# Antibody replacements at the surface of an Mrr domain protein

One leucine in a helix of the target lay against side chains from both chains of the starting antibody Fv. The target was a restriction endonuclease type IV Mrr domain-containing protein from an unclassified Sulfurospirillum, possibly just one domain of it.

Target sequence: MADLKYIVEFMSSKGKIFKSSQKIDLNLLQSRKKLDVFICVDLKGFYNIIFHTNQKSRITLASIDSIFELENKIIAHQKHNNKFKYLLISQAALCSKAKDILKQRGWRVYNDLV

Starting design: VH: QVQLVQSGAEVKKPGSSVKVSCKASGGSLSKYVVSWVRQAPGQGLEWMGWIIPMIGLTNYAQKFQGRVIITADESSNTAYMELNSLKSEDTAVYYCAKTEDSAFSVSGKSKTYALAIWGQGTMVTVSS VL: DIVLTQTPLSLPVSLGDQASISCRSSQSLLHSDGNTYFHWYLQKPGQSPKLLIYKVSNRASGVPDRFSGSGSGTDFTLKISRVEAEDLGVYFCSQATEGMRITFGAGTKLELK

This is the structural model for those sequences.
């Protein structure tokens, strides 16, 4: 369970500063998935979409398909801004095939959040 | 203290389109849910859809899916509802209304989803 | 979509009467987050609707305490302890439970006998 303050502080420790940060209400996305989703605007005005999971079980292809489903709902409504995409993982191991797909799609992944 | 002011009444022919504007003053629309609700003469309220202007996320009532387009322009603090392929049944007053709480307020107890602030309404008449 | 059924559709009253309006939902309005996204709106003659009661029982700002809301699950009630002339108009129940997809009841017209 990550609140907005924790995510913003973590990203700041990675050198990423946002002028606007919002946590998405998953009910407005019509989703009951156990993920935290954030929309953050960096100093250059680009949208940064941040997904966070604290699941203990291994993150599989099915797990990232759920994330891509939510991403598509958000991206389908976004205007022409470049988007940076992040997966923040608190506990679980990330399946090597899932890691490869995320990398191929330009996602940044951070593990073992404290 | 936020006020929603809508564009003026319109008379349209069947088959045409109408685009109603809803401009906010006293506060930004960007982080809120802006709904469109219509009311045919002597009838009840009918939700058409909503938008969150900051992210452009929309949700449409099934009845209007494919005919309604809800948009927003953050720079002018204005939401829009466009209804296409007008029929006489579309004669109604069209309201915009917004939530009081941010669409991004995810604290469970503070969420209401209630339409706290309403525009004055826009009469759209569809006649031959 | 969730259907809301209001009764009565017309409620003739004298000023000072107690009034009661029912709204029944086709399914439970208790969301998995623990909230019940059920609201009452009042539309006075010639005016836009105004929020009266939100989340079952909470009065909106400026709403007098003679208005009270109650209920849970599928059955909800709005009560007015002493009707005043400014209370006349049409009362709509509303829900916004799943995905904030909104539906309204057909309305109850509170009018003088």
């Amino acid at each position: 369970m990550a609140d907005l303050k924790y995510i913003v502080e973590f990203m700041s420790s990675k050198g990423k500063i946002f002028k606007s940060s919002q946590k998405i209400d998953l009910n407005l996305l019509q989703s009951r998935k156990k993920l935290d989703v954030f929309i953050c605007v960096d100093l250059k005005g680009f949208y940064n979409i941040i997904f966070h999971t604290n699941q203990k079980s291994r993150i599989t292809l099915a797990s990232i398909d759920s994330i891509f489903e939510l991403e598509n709902k958000i991206i389908a409504h976004q205007k022409h801004n470049n988007k940076f995409k992040y997966l923040l993982i608190s506990q679980a191991a990330l399946c090597s095939k899932a890691k490869d797909i995320l990398k191929q799609r330009g996602w940044r992944v951070y593990n073992d959040l404290v | 203290q936020v006020q929603l002011v809508q564009s003026g009444a319109e008379v349209k022919k069947p088959g045409s389109s109408v685009k109603v504007s809803c401009k906010a003053s006293g506060g930004s629309l960007s982080k809120y849910v802006v709904s469109w609700v219509r009311q045919a003469p002597g009838q009840g309220l009918e939700w058409m859809g909503w938008i969150i202007p900051m992210i452009g996320l929309t949700n449409y009532a099934q009845k209007f899916q494919g005919r309604v387009i809800i948009t927003a322009d953050e720079s002018s603090n204005t939401a829009y509802m466009e209804l296409n392929s007008l029929k006489s049944e579309d004669t109604a007053v069209y309201y915009c209304a917004k939530t009081e709480d941010s669409a991004f307020s995810v604290s469970g107890k503070s969420k209401t989803y209630a339409l706290a602030i309403w525009g004055q309404g826009t009469m759209v008449t569809v006649s031959s | 979509d969730i259907v809301l059924t209001q009764t009565p559709l017309s409620l003739p009253v004298s000023l000072g009467d107690q009034a009661s309006i029912s709204c029944r939902s086709s399914q439970s309005l208790l969301h998995s987050d623990g909230n019940t996204y059920f609201h009452w709106y009042l539309q006075k003659p010639g005016q836009s609707p105004k929020l009266l009661i939100y989340k079952v029982s909470n009065r909106a700002s400026g709403v007098p305490d003679r208005f009270s809301g109650s209920g849970s699950g599928t059955d909800f009630t709005l009560k007015i302890s002493r009707v005043e002339a400014e209370d006349l108009g049409v009362y709509f129940c509303s829900q916004a439970t799943e995905g904030m997809r909104i539906t309204f009841g057909a309305g109850t017209k509170l009018e003088l006998k």

All structures and outcomes here were computed rather than measured, so experiments could show different effects. HC and LC mark the antibody's heavy and light chains, each numbered sequentially; residues without a chain label belong to the target.

That leucine, L28, met HC W50, HC Y113 and LC M100. Nearby, D25 formed a salt bridge with HC K111, and N27 made hydrogen bonds to both chains.

## HC G56->A and HC L57->I

The first candidate altered CDR-H2, where HC G56 grazed H77 and HC L57 rested against L29. Predicted affinity was essentially unchanged, and the starting design stayed. Both new side chains met H77, and the isoleucine also touched L29 and I74, without evident benefit.

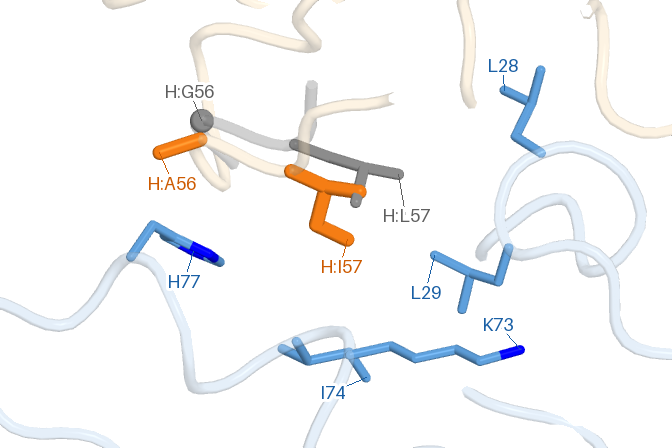
HC G56->A and HC L57->I near target L29, I74 and H77, with old side chains gray, new ones orange and target residues blue. Here and below, any dashes link polar atoms that lie close in one sampled model; the text follows the consensus of the predictions, so the two can differ.

## HC M54->F

HC M54 had only glancing contact with S20, Q22 and Y47. With phenylalanine, predicted affinity was higher, making this the best design so far. The ring settled against Q22, I39 and Y47, probably covering these strands better than flexible methionine. HC T58 also gained a hydrogen bond to H77.

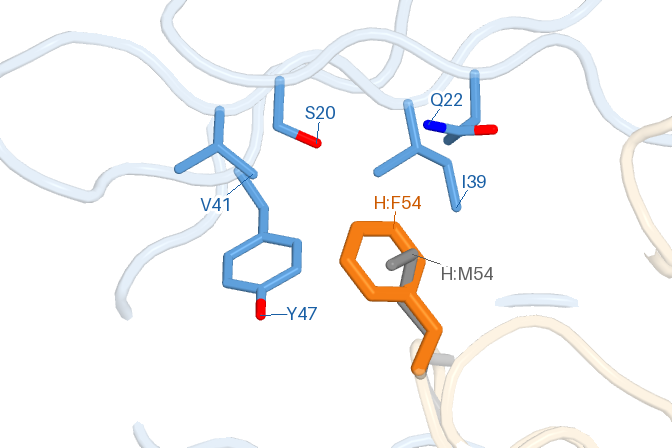
HC M54->F beside target Q22, I39 and Y47.

## HC F54->L

Leucine next replaced that ring against Q22, I39 and Y47. The modelled interface deteriorated, so phenylalanine remained. Leucine kept I39 and Y47 but lost Q22, suggesting it was too small to span the patch. A salt bridge between LC E98 and R32 also disappeared.

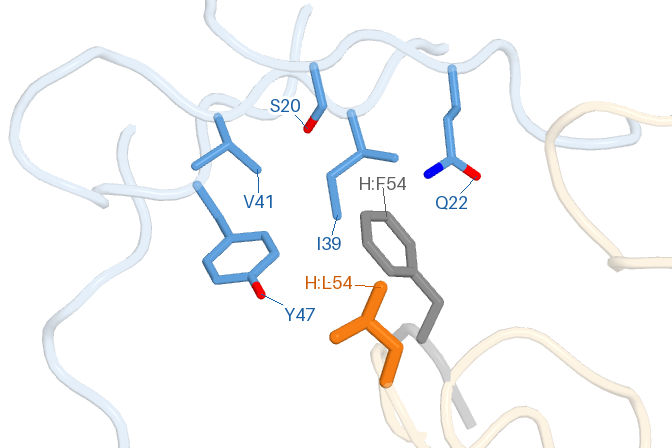
HC F54->L beside target Q22, I39 and Y47.

## HC K31->H

In CDR-H1, HC K31 leaned on Q22. Histidine left predicted affinity about level and was not kept. It met the same glutamine, a contact that apparently did not require lysine.

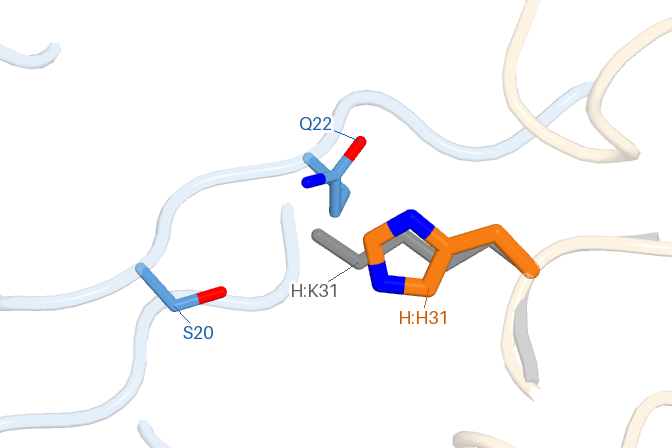
HC K31->H with target S20 and Q22.

## HC F104->L

HC F104 in CDR-H3 lay across Q22 and I24. Predicted affinity was much lower with leucine, which was discarded. Both contacts persisted, so they did not explain the drop; a flat ring may have fitted more closely than a branched chain.

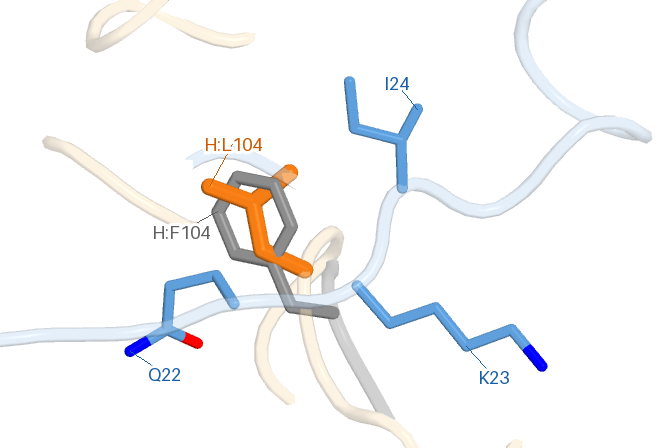
HC F104->L with target Q22, K23 and I24.

## HC W50->Y

Tyrosine replaced the CDR-H2 tryptophan that bordered L28. This candidate's modelled interface deteriorated, and tryptophan stayed. The smaller ring only skimmed L28, probably leaving the leucine less well covered.

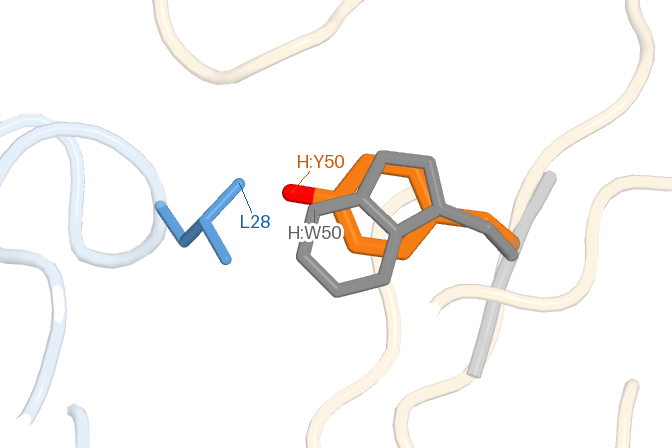
HC W50->Y next to target L28.

## HC I52->D and LC G99->H

Before these replacements, HC I52 brushed L28, and LC G99 in CDR-L3 hydrogen-bonded to N27 through its backbone. The pair gave far lower predicted affinity and was dropped.

Histidine added hydrogen bonds to N27 and contact with Q30, but the antibody shifted, and HC F54 lost I39 and Y47. Placing charged aspartate at the edge of hydrophobic L28 may have been costly, although neither replacement was tested alone.

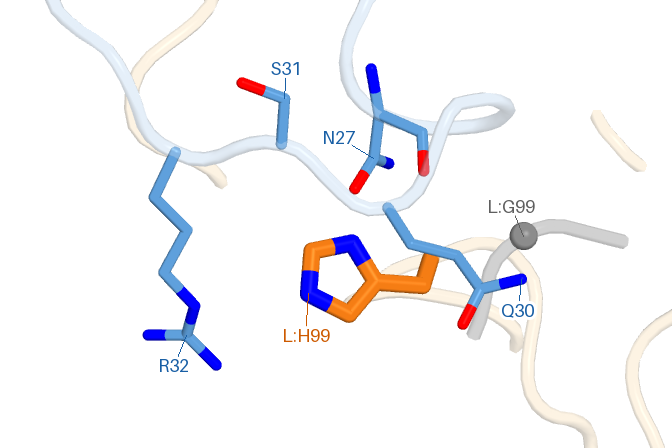
LC G99->H near target N27, Q30 and R32.

## HC G108->D

HC G108 in CDR-H3 had no lasting contact with the target. Aspartate made little difference to predicted affinity, and glycine was retained. The new side chain found no steady partner either, which probably explained the tolerance.

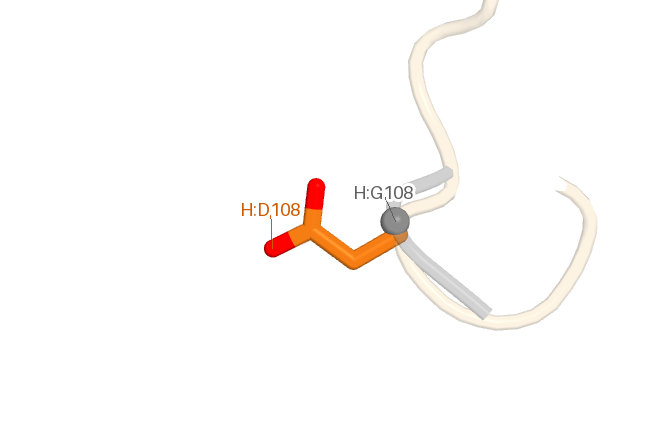
HC G108->D, with no target residue near enough to show.

## HC F104->Y

This replacement added a hydroxyl to the ring lying on Q22 and I24. Predicted affinity came out lower, and phenylalanine stayed. Tyrosine touched the same residues, leaving the cause unclear; its hydroxyl may have been costly to remove from water.

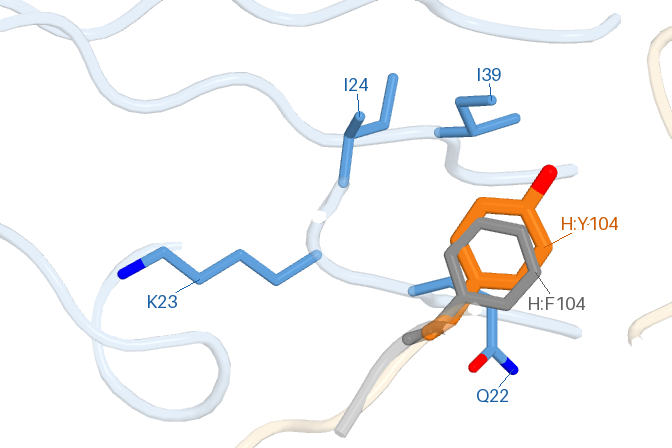
HC F104->Y with target Q22, I24 and I39.

## HC V33->A and HC L57->P

HC V33 lightly touched L28, while HC L57 sat against L29 and H77. With alanine and proline, the modelled interface deteriorated sharply, and neither was kept.

Alanine made no stable contact, and proline only grazed L29, K73, I74 and H77. Hydrogen bonds to H77 and N27 vanished elsewhere. Proline may have distorted CDR-H2, but the alanine could also have contributed.

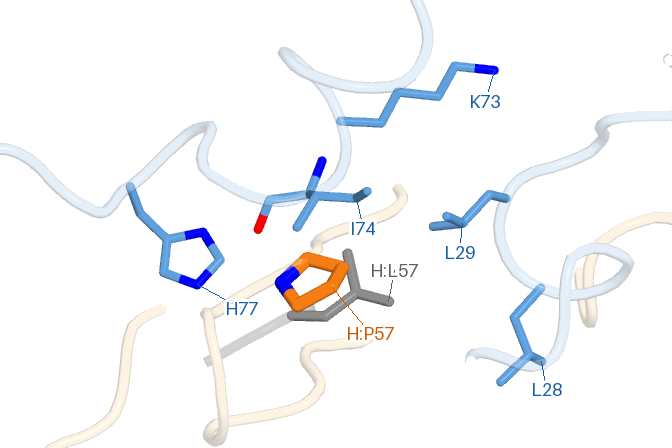
HC L57->P near target L29, K73, I74 and H77.

## HC G56->A and LC R101->L

HC G56 and LC R101 made marginal contact with H77 and Q30, respectively. The modelled interface held about steady, and the pair was set aside. Both contacts stayed marginal, with alanine also brushing Q78. A new hydrogen bond from HC N59 to the L28 backbone brought no clear net gain.

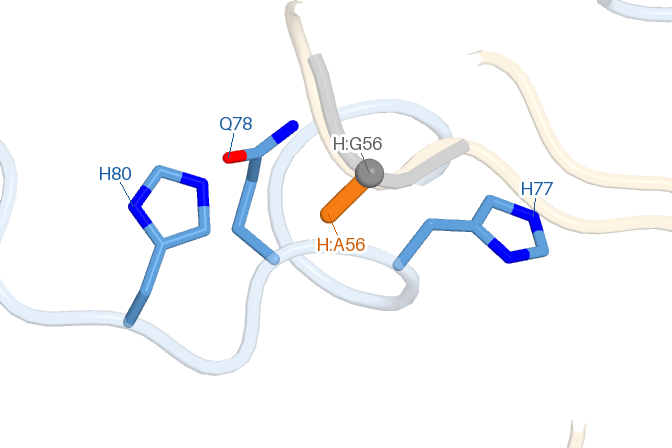
HC G56->A near target H77, Q78 and H80.

## HC L57->F and HC S105->Y

Aromatic rings replaced HC L57, which touched L29 and H77, and HC S105, which had no regular partner. The modelled interface improved, and this candidate became the best design so far.

Phenylalanine reached L29, I74, H77 and Q78. Tyrosine lay against K23 and D25, with its backbone hydrogen-bonded to that of K23. HC T58 now bonded to H77 backbone to backbone. Broader coverage and backbone pairing probably helped, though the credit could not be divided between the replacements.

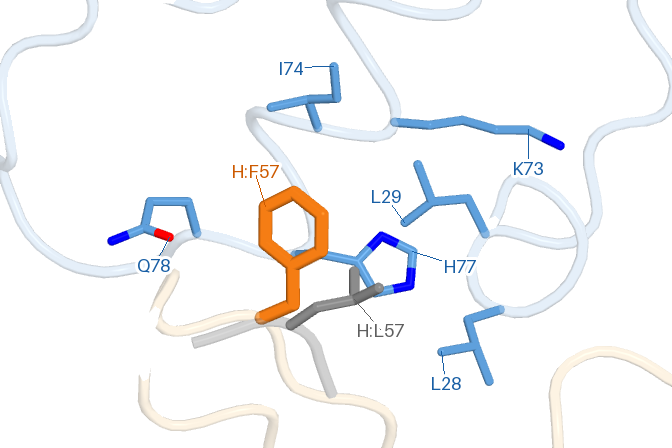
HC L57->F among target L29, I74, H77 and Q78.

## HC T58->G

Glycine removed the side chain of HC T58, whose backbone paired with that of H77. Predicted affinity was higher, and the replacement was carried forward.

The H77 bond survived, HC G56 gained a backbone bond with K79, HC Y60 met K79, and HC F104 reached I39. Glycine's small size and conformational freedom plausibly let CDR-H2 settle closer to the target.

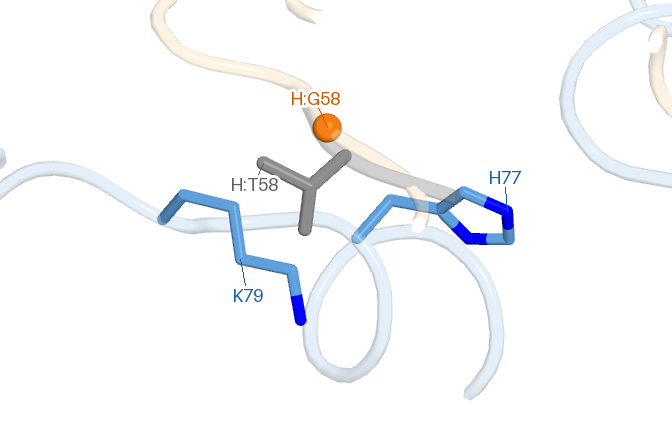
HC T58->G beside target H77 and K79.

## HC I55->P

HC I55 was nestled against I39 and F84. Proline gave similar predicted affinity and was not adopted. It preserved both contacts and added Y47, suggesting that this part of the loop could accommodate a compact, rigid ring.

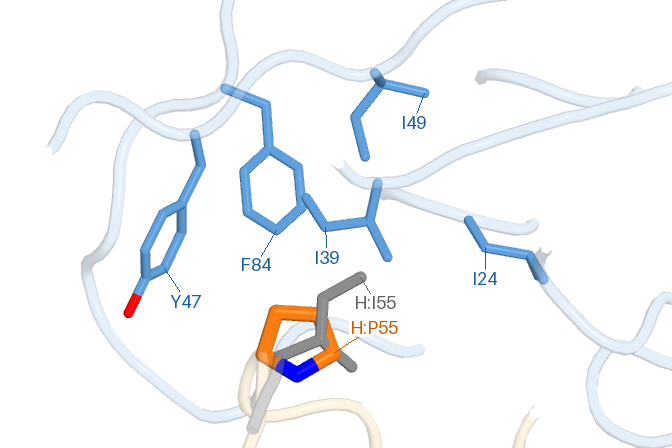
HC I55->P among target I39, Y47 and F84.

## HC Y105->R

HC Y105 rested on K23 and paired with its backbone. Predicted affinity hardly moved with arginine, so tyrosine stayed. Arginine retained both interactions and added a salt bridge to D25, whose value may have been offset by the cost of shedding water from the charges.

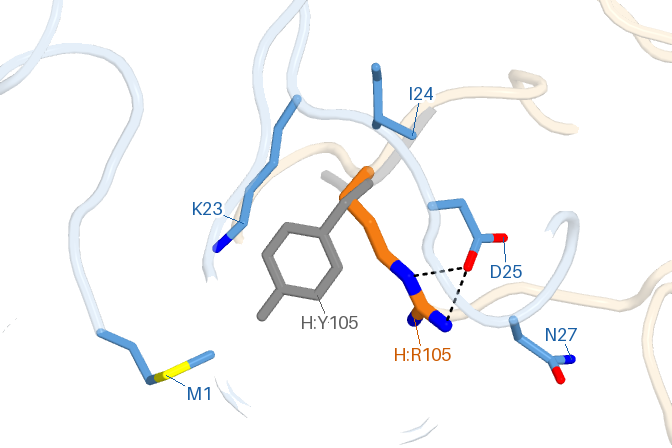
HC Y105->R near target K23, I24 and D25.

## HC F57->L and HC G58->T

This candidate restored two starting residues. HC F57 had been touching I24, L29, I74, H77 and F84, while HC G58 paired with the H77 backbone. The modelled interface deteriorated, and the reversal was rejected.

Leucine reached only L28 and L29. Threonine still hydrogen-bonded to H77, but the backbone pairings with H77 and K79 were lost. The ring and the glycine together had probably seated the loop more snugly.

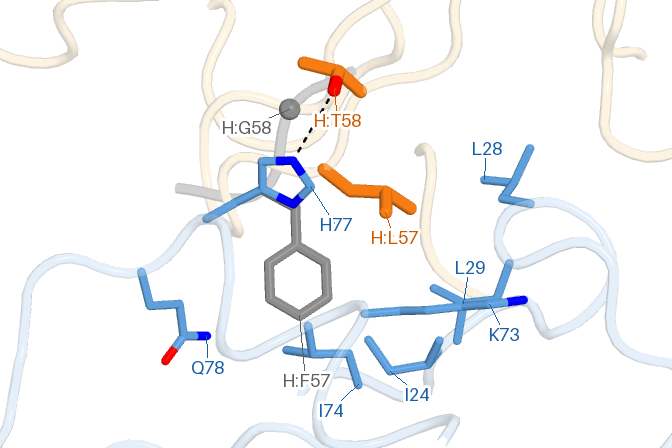
HC F57->L and HC G58->T near target I24, L29, I74 and H77.

## HC M54->F, HC L57->F, HC T58->G and HC S105->Y together

The best design overall carried these four replacements and an unchanged LC. Its predicted affinity was far higher than that of the starting design, and its interface was modelled with confidence.

Final design: VH: QVQLVQSGAEVKKPGSSVKVSCKASGGSLSKYVVSWVRQAPGQGLEWMGWIIPFIGFGNYAQKFQGRVIITADESSNTAYMELNSLKSEDTAVYYCAKTEDSAFYVSGKSKTYALAIWGQGTMVTVSS VL: DIVLTQTPLSLPVSLGDQASISCRSSQSLLHSDGNTYFHWYLQKPGQSPKLLIYKVSNRASGVPDRFSGSGSGTDFTLKISRVEAEDLGVYFCSQATEGMRITFGAGTKLELK

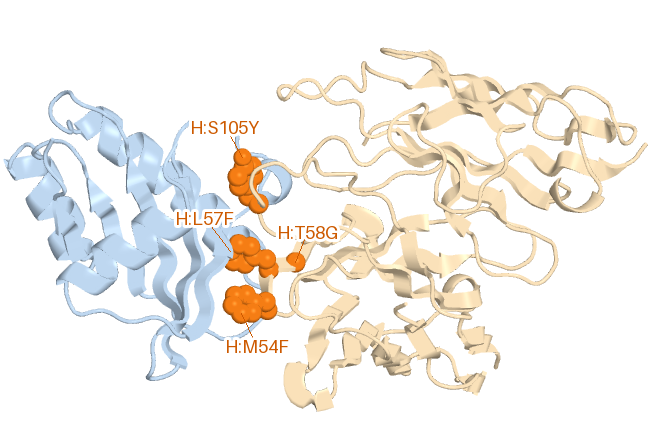
The whole final complex, with the target pale blue, the antibody pale orange and side chains differing from the start as orange spheres.

The predictions favored aromatic side chains on the target's hydrophobic patches: tryptophan at HC 50 against L28, and phenylalanine at HC 54 and HC 104 around Q22 and I39. They also favored phenylalanine at HC 57, among L29, I74 and F84, although it was only tested alongside other changes. Beside it, glycine at HC 58 went with backbone pairing to H77 and K79. HC 105 accepted tyrosine or arginine while bonding to the K23 backbone. HC K111, HC Y113 and LC D33 supplied polar partners for D25 and N27 but were never varied.

The predictions disfavored smaller side chains at HC 50, HC 54 and HC 104, and an added hydroxyl at HC 104. Aspartate at HC 52 and proline at HC 57 looked risky, though each came with another replacement. Extra hydrogen bonds or salt bridges did not reliably help; the predictions favored closely fitted rings and a CDR-H2 backbone able to pair with the target.